Fitting an antibody to a charged protein surface

A surface rich in charged and polar groups poses a hard chemical problem. Water already satisfies those groups, so a binder that covers them must supply replacement partners at the right distances and angles. The target here, a putative pterin-4-alpha-carbinolamine dehydratase from Halorhodospira halophila, presents such a surface, and the binder is an antibody Fv.

Target sequence: MSLTDKTCVPCQGGVAPMDRQQAEQMLVQVPEWSLDTDARMIYRRFKFRNFIDALSFVNRVTEVAEAEDHHPDILLGYGYAEVRIQTHKIEGLHENDFILAAKVDALGA

Starting heavy and light chains: VH: QVQLQESGPGLVKPSETLSLTCTVSGFSISSSQWHWVRQAPGKGLEWLGVISDSGRPYYNTPFTSRLTISVDTSKNQFSLKLSSVTAADTAVYYCAREGNTSLKHWGQGTLVTVSS VL: EIVLTQSPDFQSVTPKEKVTITCRASQSIINFLHWYQQKPDQSPKLLIKHASTLESGIPSRFSGSGSGTDFTLTINSLEAEDAATYYCQQSISLPETFGQGTKLEIK

Predicted structure:
């Protein structure tokens, strides 16, 4: 069952976040995404020719995030957007983060 | 397991067109941005241009009149043509795949010598 | 066009020592700065992306820091296999540009 076939579920506080090894195993399914230094967040940057195209992409990510009830931080600038995904309640990574990443990838850039 | 392989003639005469192809395996060419970079013997890396997944290229300023980058999705290839070459165009030419805004995968490079 | 200036151009280094290479951008590139290693007769290899994110499979003795205009690549305990030329590259603005390179040799 691929990540895009799954749906994000509510994450209870007190659940331990994934360790680096677990997160690296999950990244195999979303290979364009990178871990931050502490393995607490995954991120992907997207480049565009102008600001309007970047904003249009961000709006499409917003639709996915709302549907999953799991929300990224997004950095939008001229010609780029960076999508940052983590599970704040556990200060780290959960399967939901990778589910959302896969669905962002499916937007077809 | 993404692999890029440059191919094309290693010797090109002055004033003619240098033509190279990058064959991509392990990844769909329509899902990324693809770059050409060259390196003259003993010199540094020089960025030539990029083509987006939509087929729109951007060329480095010195090359805008001579450089064409294009994609053939049916063959999973992208190509470079550089017209009106001189000895200054002698270099190793690399193709590269952009991943997360960096050049993540590189071809092995192919030397092109411009000589009569 | 954004100019990247590396320092030093060349350095002869002793194994086990700490090595620092710098890259200065002519204008802010935030952290759209990447480091590549190139050994003789080989393709460049991505080491560090986004100023400080280590690429998968790269030894932890490599690290990067900086943001804005001033960036540093550090090799904490140099190995003989680290003898290579190192390039920084910015990807925030077209055309993309490389630094001129820093060649490291082993004493």
């Amino acid at each position: 069952m691929s990540l895009t076939d799954k749906t994000c579920v509510p994450c209870q506080g007190g659940v331990a976040p994934m360790d680096r090894q677990q997160a690296e195993q999950m990244l195999v399914q979303v290979p364009e995404w990178s871990l931050d230094t502490d393995a607490r967040m995954i991120y992907r940057r997207f480049k565009f020719r102008n600001f309007i195209d970047a904003l249009s992409f961000v709006n499409r990510v917003t639709e996915v995030a709302e549907a999953e009830d799991h929300h990224p931080d997004i950095l939008l600038g001229y010609g780029y957007a960076e999508v940052r995904i983590q599970t704040h309640k556990i200060e780290g990574l959960h399967e939901n983060d990778f589910i959302l990443a896969a669905k962002v990838d499916a937007l077809g850039a | 397991q993404v692999q890029l392989q440059e191919s094309g003639p290693g010797l090109v005469k002055p004033s003619e067109t240098l033509s190279l192809t990058c064959t991509v395996s392990g990844f769909s060419i329509s899902s990324s941005q693809w770059h050409w970079v060259r390196q003259a013997p003993g010199k540094g890396l020089e960025w030539l241009g990029v083509i987006s997944d939509s087929g729109r290229p951007y060329y480095n300023t010195p090359f805008t009149s001579r450089l064409t980058i294009s994609v053939d999705t049916s063959k999973n290839q992208f190509s470079l043509k550089l017209s009106s070459v001189t000895a200054a165009d002698t270099a190793v030419y690399y193709c590269a795949r952009e991943g997360n805004t960096s050049l993540k995968h590189w071809g092995q490079g192919t030397l092109v010598t411009v000589s009569s | 066009e954004i100019v990247l200036t590396q320092s030093p151009d060349f350095q002869s280094v002793t194994p086990k020592e700490k090595v620092t290479i710098t890259c200065r951008a002519s204008q802010s590139i935030i952290n759209f700065l990447h480091w590549y290693q190139q050994k003789p007769d080989q393709s460049p290899k991505l080491l560090i992306k986004h100023a400080s994110t280590l690429e998968s499979g790269i030894p932890s003795r490599f690290s990067g820091s900086g943001s804005g205009t001033d960036f540093t690549l550090t090799i904490n305990s140099l190995e003989a296999e680290d003898a290579a030329t190192y390039y920084c590259q910015q990807s925030i603005s077209l055309p993309e540009t490389f630094g001129q390179g820093t060649k490291l040799e082993i004493k």

Nothing here is measured experimentally; all structures and binding effects are computational predictions. Numbering runs sequentially along each chain, and binder residues are marked heavy or light. Each mutant is made from and compared with the incumbent, the best design so far, and its mutations carry forward only if it takes over. The first incumbent is the starting design, which has no reliable modelled position on the target.

Q: Light N31 in CDR-L1 and light H50 in CDR-L2 have no assignable contacts. Could light N31Q/H50W boost predicted affinity?

A: No, it likely reduces binding. The mutant also lacks a dependable pose, so contacts cannot explain why the larger side chains fare worse.

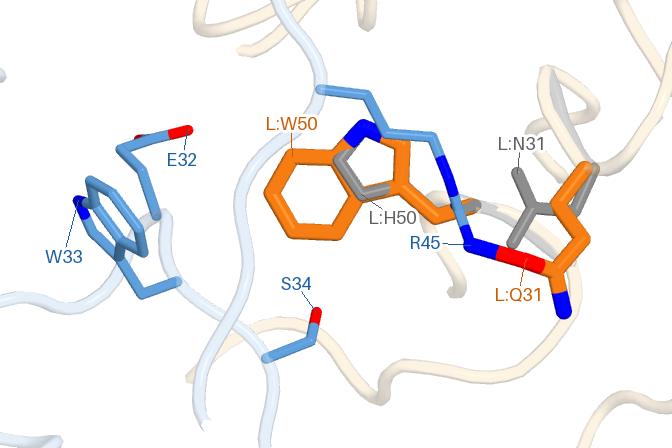
Light N31Q/H50W near target E32, W33, S34 and R45, with the old binder overlaid on the new pose, old side chains gray, new ones orange and target residues blue. Dashes in these pictures mark polar contacts in a single prediction; the text goes by what most predictions agree on, which may be fewer bonds.

Q: Heavy R56 in CDR-H2 and light E96 in CDR-L3 have no known partners either. If we swap in heavy R56W/light E96Y, does the modelled binder hold on any differently?

A: Yes, its predicted hold weakens. Trading two charges for aromatic rings leaves the placement uncertain and the cause unclear.

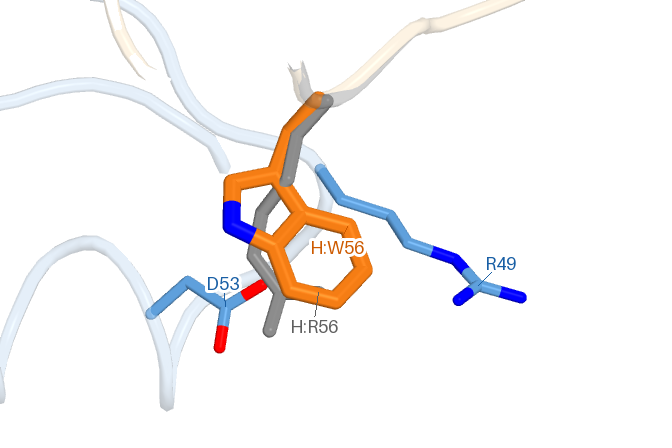
Heavy R56W near target R49 and D53, with the old binder overlaid on the new pose.

Q: Heavy R97 in CDR-H3, like light H50, has no contacts we can trust. Is predicted binding better after heavy R97H/light H50Q, or not?

A: Not better; about unchanged. There is still no settled interface to interpret.

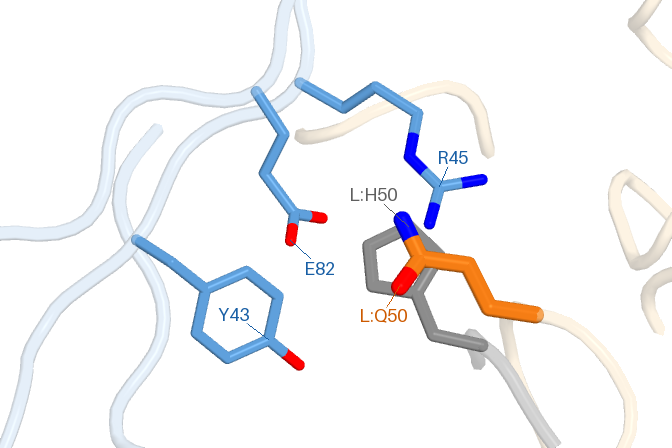
Light H50Q near target Y43, R45 and E82.

Q: Heavy Q33 in CDR-H1 and heavy P57 in CDR-H2 have undefined contacts. Rate heavy Q33N/P57T in the model: helps, hurts, or neutral?

A: It hurts predicted binding. The pose remains unresolved, and the shorter amide cannot be judged apart from the lost proline.

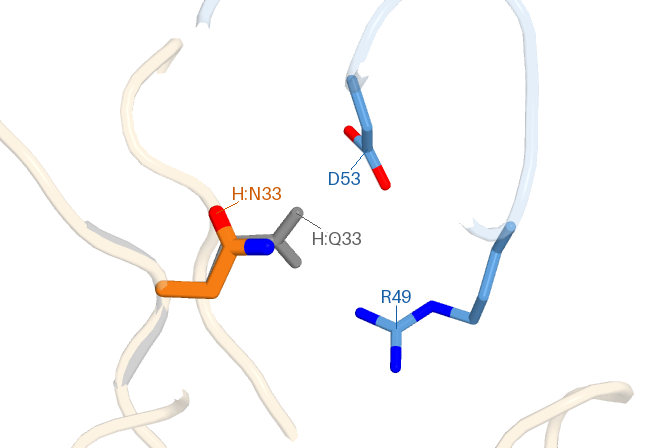
Heavy Q33N near target R49 and D53, with the old binder overlaid on the new pose.

Q: Neither heavy P57 nor light S52 in CDR-L2 has an established partner. Does heavy P57D/light S52L reduce predicted binding?

A: No, it increases it slightly, and this mutant becomes the incumbent. A credible pose emerges, in which heavy D57 grazes target R49 and light L52 makes no lasting contact. Aspartate suits a positively charged neighbor, but so faint a contact does not explain the gain.

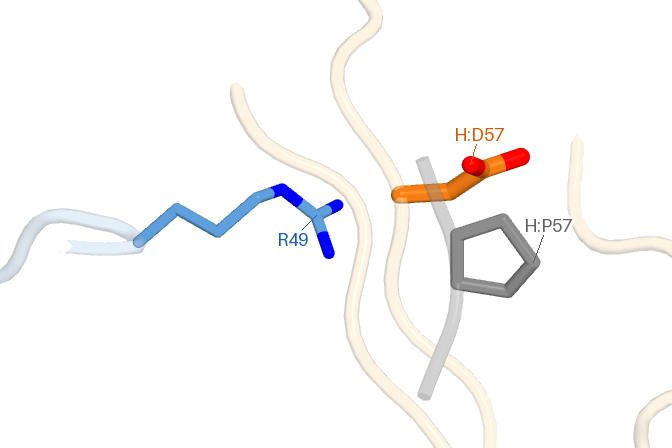
Heavy P57D near target R49.

Q: Heavy H35 in CDR-H1 and light S91 in CDR-L3 both brush target K47. Heavy N100 in CDR-H3 hydrogen-bonds to target S34 and the backbone of target Y43 and R45, and rests against target R44. Could heavy H35Q/heavy N100W/light S91F boost predicted affinity?

A: No, it likely reduces binding greatly. The defined pose disappears. Tryptophan cannot reproduce a small amide's paired hydrogen-bond donor and acceptor, which is a plausible cause, though the other mutations may contribute.

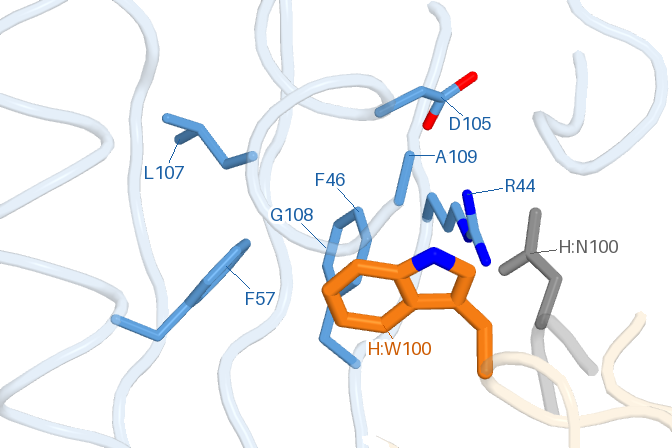
Heavy N100W near target R44, F46, F57, D105, L107, G108 and A109, with the old binder overlaid on the new pose.

Q: Heavy S31 in CDR-H1 skims target E32, heavy R97 forms a salt bridge with that glutamate, and heavy N100 has its hydrogen-bond network. If we swap in heavy S31H/R97E/N100T, does the modelled hold change?

A: Yes, it is predicted to be far weaker. The binder can no longer be placed reliably. Reversing the charge beside target E32 probably causes repulsion, and threonine may be unable to span the asparagine's partners.

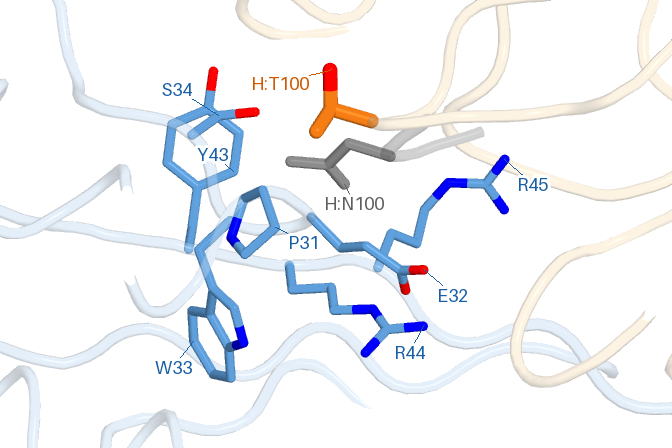
Heavy N100T near target P31, E32, W33, S34, Y43, R44 and R45.

Q: Heavy G99 in CDR-H3 just reaches target E32, light F32 in CDR-L1 lies against target R45 and Y80, and light T53 in CDR-L2 grazes target Y43. Is predicted binding better after heavy G99Q/light F32W/light T53L, or not?

A: Better, yes, by a large margin, and all three mutations enter the incumbent. Heavy Q99 hydrogen-bonds to target S34 and the backbone of target P31, E32 and W33, while leaning on target E32. Light W32 keeps the old ring's partners, and light L53 meets target T37, although heavy T101 loses its packing against target K47. The larger side chains probably fill out the interface, with tryptophan offering arginine a broader aromatic face, but no single mutation can take the credit.

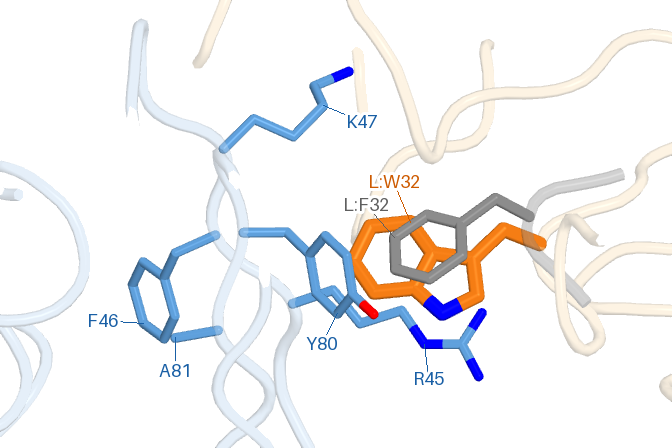
Light F32W near target R45, F46, K47, Y80 and A81.

Q: Heavy R56 hydrogen-bonds to the backbone of target A109, and heavy E98 in CDR-H3 forms a salt bridge with target K47. Does heavy R56W/E98D reduce predicted binding?

A: No, it holds about level, and the incumbent stays. Heavy W56 lies against target K47, F48 and R49, while the shorter heavy D98 loses the bridge. Heavy Q33, S54 and N100 gain bonds to the target backbone, but heavy Q99 loses some of its own and heavy F27 leaves target P31. Gains and losses may cancel.

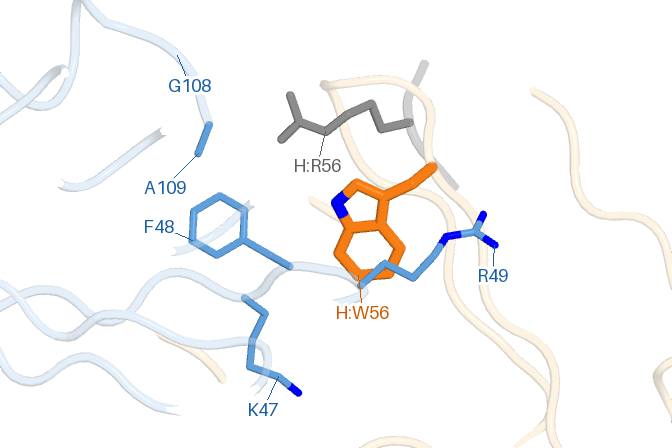
Heavy R56W near target K47, F48, R49, G108 and A109.

Q: Heavy D57 hydrogen-bonds through its backbone to target R49, and light E96 forms a salt bridge with target K47. Rate heavy D57W/light E96N in the model: helps, hurts, or neutral?

A: It hurts predicted binding severely. No trustworthy pose remains. Removing two negative charges beside a basic patch is a likely reason, although the tryptophan's bulk could also interfere.

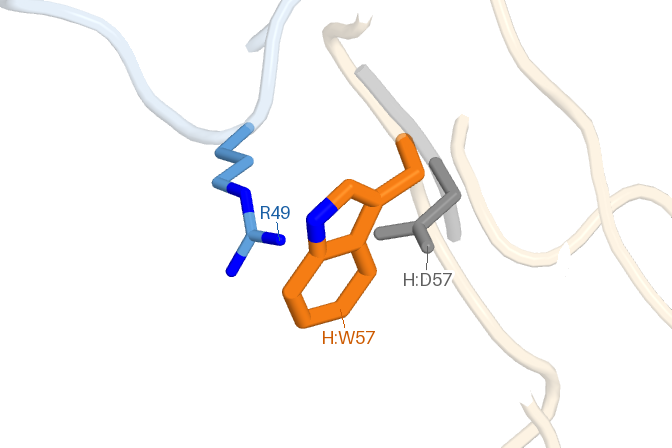
Heavy D57W near target R49.

Q: Heavy F27 in CDR-H1 rests on target P31, heavy R56 bonds to the backbone of target A109, and heavy N100 links target S34 with the Y43 to R45 strand. Could heavy F27I/R56F/N100Y boost predicted affinity?

A: No, binding likely falls sharply. The placement becomes uncertain again. A third kind of replacement at heavy 100 strengthens the suspicion that asparagine's size and bonding pattern matter, without isolating that effect.

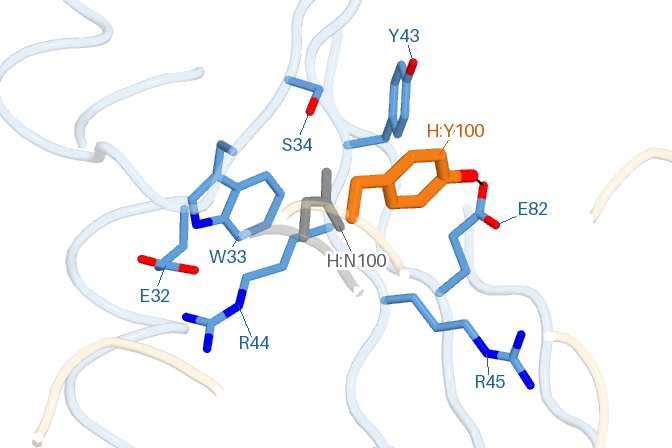
Heavy N100Y near target E32, W33, S34, Y43, R44, R45 and E82.

Q: Heavy S31 makes only glancing contact with target E32, and light N31 hydrogen-bonds to target R45. If we swap in heavy S31R/light N31D, does the modelled binder hold on any differently?

A: Yes, it is predicted to hold slightly better, and it becomes the incumbent. Heavy R31 settles against target P31, and light D31 forms a salt bridge with target R45. Aspartate adds a complementary charge with little change in shape, so either that or the new packing could account for the gain.

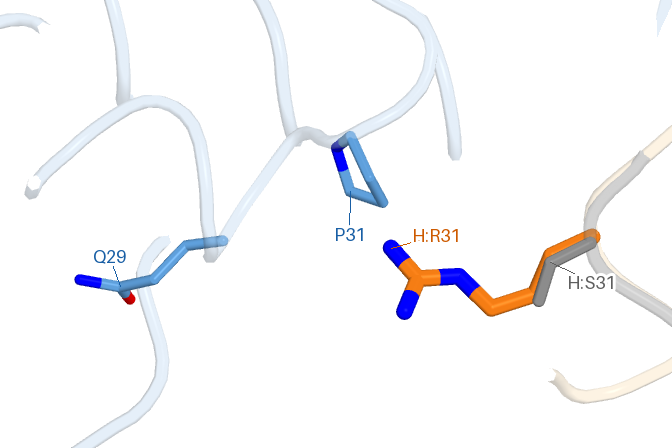
Heavy S31R near target Q29 and P31.

Q: Heavy I29 in CDR-H1 has no persistent target contact, while heavy T101 in CDR-H3 sits against target R45. Is predicted binding better after heavy I29V/T101I, or not?

A: Not better; essentially unchanged. Heavy I101 reaches both target R45 and K47, heavy D53 and S54 bond to the backbone of target A109, and heavy R56 meets target F48. However, heavy R31 parts from target P31, light W32 from target K47, and light K49 from target S34. Contact seems merely redistributed.

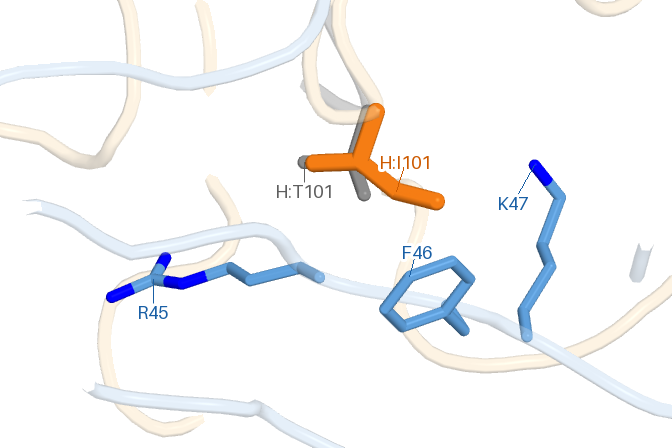
Heavy T101I near target R45, F46 and K47.

Q: Heavy N100 still ties target S34 to the Y43 to R45 strand, and light S91 brushes target K47. Rate heavy N100W/light S91Q in the model: helps, hurts, or neutral?

A: It hurts predicted binding greatly, leaving no dependable pose. Loss of the asparagine network is again the likely cause. Both mutants with tryptophan here also enlarge light S91, however, so crowding there remains possible.

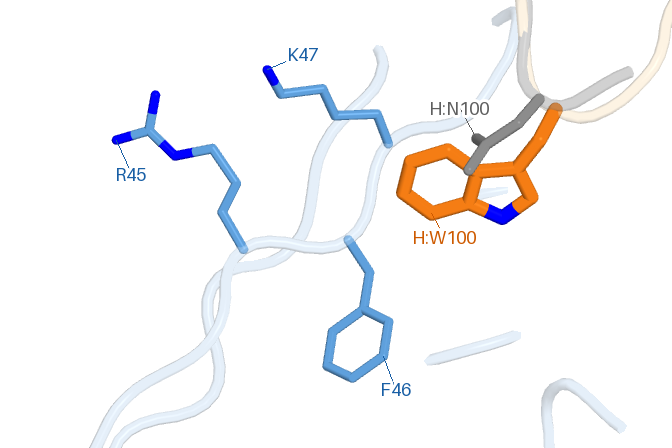
Heavy N100W near target R45, F46 and K47, with the old binder overlaid on the new pose.

Q: The backbone of heavy D57 bonds to target R49. Heavy Q99 bonds to the backbone of target P31, E32 and W33 and leans on target E32. Does heavy D57T/Q99K reduce predicted binding?

A: No, it stays about the same. Heavy T57 keeps the backbone bond, which needs no particular side chain. Heavy K99 keeps the packing but not the hydrogen bonds, suggesting that a long side chain supplies part of the value here. Elsewhere, light L94 and E96 replace light W32 against target K47, heavy S54 gains a bond to target A109, and light K49 loses its bond to target S34.

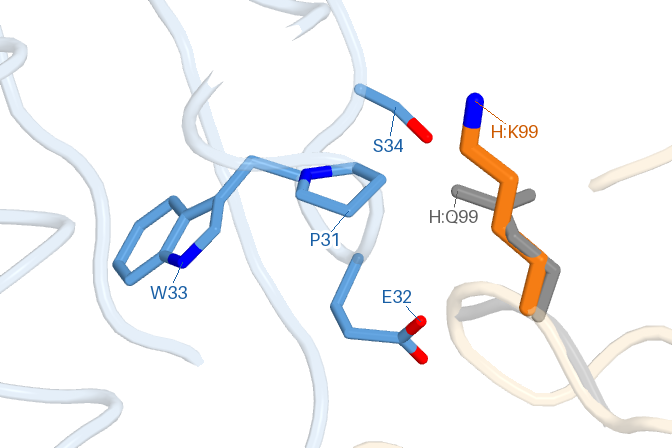
Heavy Q99K near target P31, E32, W33 and S34.

Q: Heavy D53 in CDR-H2 has no regular target partner, heavy D57 has its backbone bond to target R49, and heavy T101 rests on target R45. Could heavy D53S/D57T/T101I boost predicted affinity?

A: No, binding likely stays level. The new residues behave like the old ones. Around target K47, the heavy E98 salt bridge and light W32 packing give way to packing by light L94 and E96 and a backbone bond from light S91. That lysine appears to accept several arrangements of neighbors.

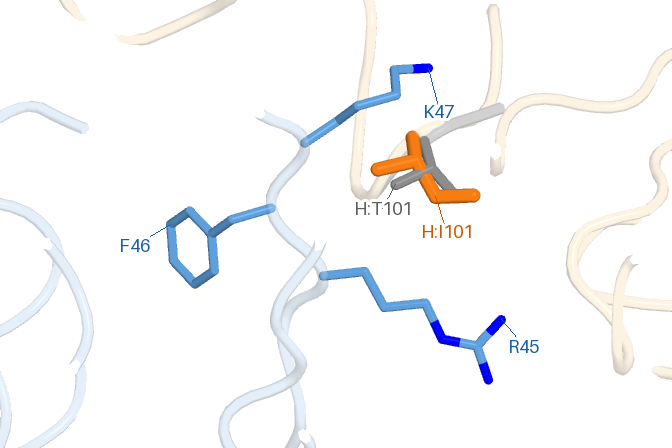
Heavy T101I near target R45, F46 and K47.

Q: In this incumbent, heavy R56 only skims target R49, and light L53 lightly touches target T37 and Y43. If we swap in heavy R56N/light L53H, does the modelled hold change?

A: Yes, it is predicted to weaken. Heavy N56 has no stable contact, while light H53 lies against target D36 and Y43, and the backbones of light L52 and L54 bond to target T37. Meanwhile, heavy R31 leaves target P31, heavy D57 loses target R49, and heavy T101 shifts from target R45 to K47. The light-chain gains may come at the expense of more useful heavy-chain contacts.

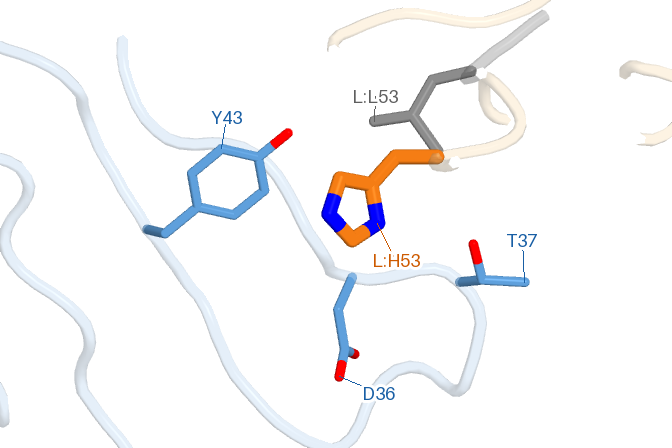
Light L53H near target D36, T37 and Y43.

The best design overall carries heavy S31R/P57D/G99Q and light N31D/F32W/S52L/T53L. It is predicted to bind far better than the start, with a confidently modelled interface.

Final heavy and light chains: VH: QVQLQESGPGLVKPSETLSLTCTVSGFSISRSQWHWVRQAPGKGLEWLGVISDSGRDYYNTPFTSRLTISVDTSKNQFSLKLSSVTAADTAVYYCAREQNTSLKHWGQGTLVTVSS VL: EIVLTQSPDFQSVTPKEKVTITCRASQSIIDWLHWYQQKPDQSPKLLIKHALLLESGIPSRFSGSGSGTDFTLTINSLEAEDAATYYCQQSISLPETFGQGTKLEIK

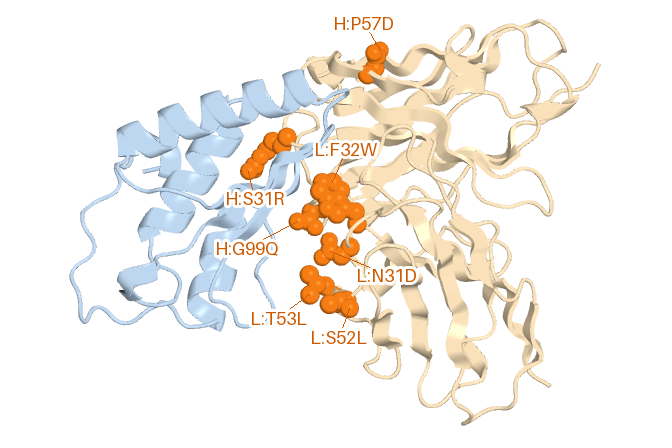
The whole final complex, with the target pale blue, the binder pale orange and side chains that differ from the start as orange spheres.

The predictions favor a binder centered on CDR-H3. Heavy 100 calls for a compact asparagine that bonds to target S34 and the nearby strand backbone. Heavy 99 suits a long polar side chain against target E32, with glutamine retained and lysine apparently tolerated. Around this center, the favored charges complement the target: heavy R97 faces target E32, light D31 faces target R45, and light E96 and heavy E98 face target K47, though the heavy E98 bridge appears replaceable.

Favored packing comes from light W32 across target R45, K47 and Y80, light I30 and I92 on target Y80, heavy T101 on target R45, and heavy F27 and R31 on target P31. Light H50 lies against target Y43 and R45 and hydrogen-bonds to the tyrosine.

The predictions argue against replacing heavy N100, reversing the charge of heavy R97, or neutralizing light E96 while adding bulk at heavy 57, although each warning comes from combined mutations. They also give little reason to add contacts at the rim when existing ones are lost in exchange.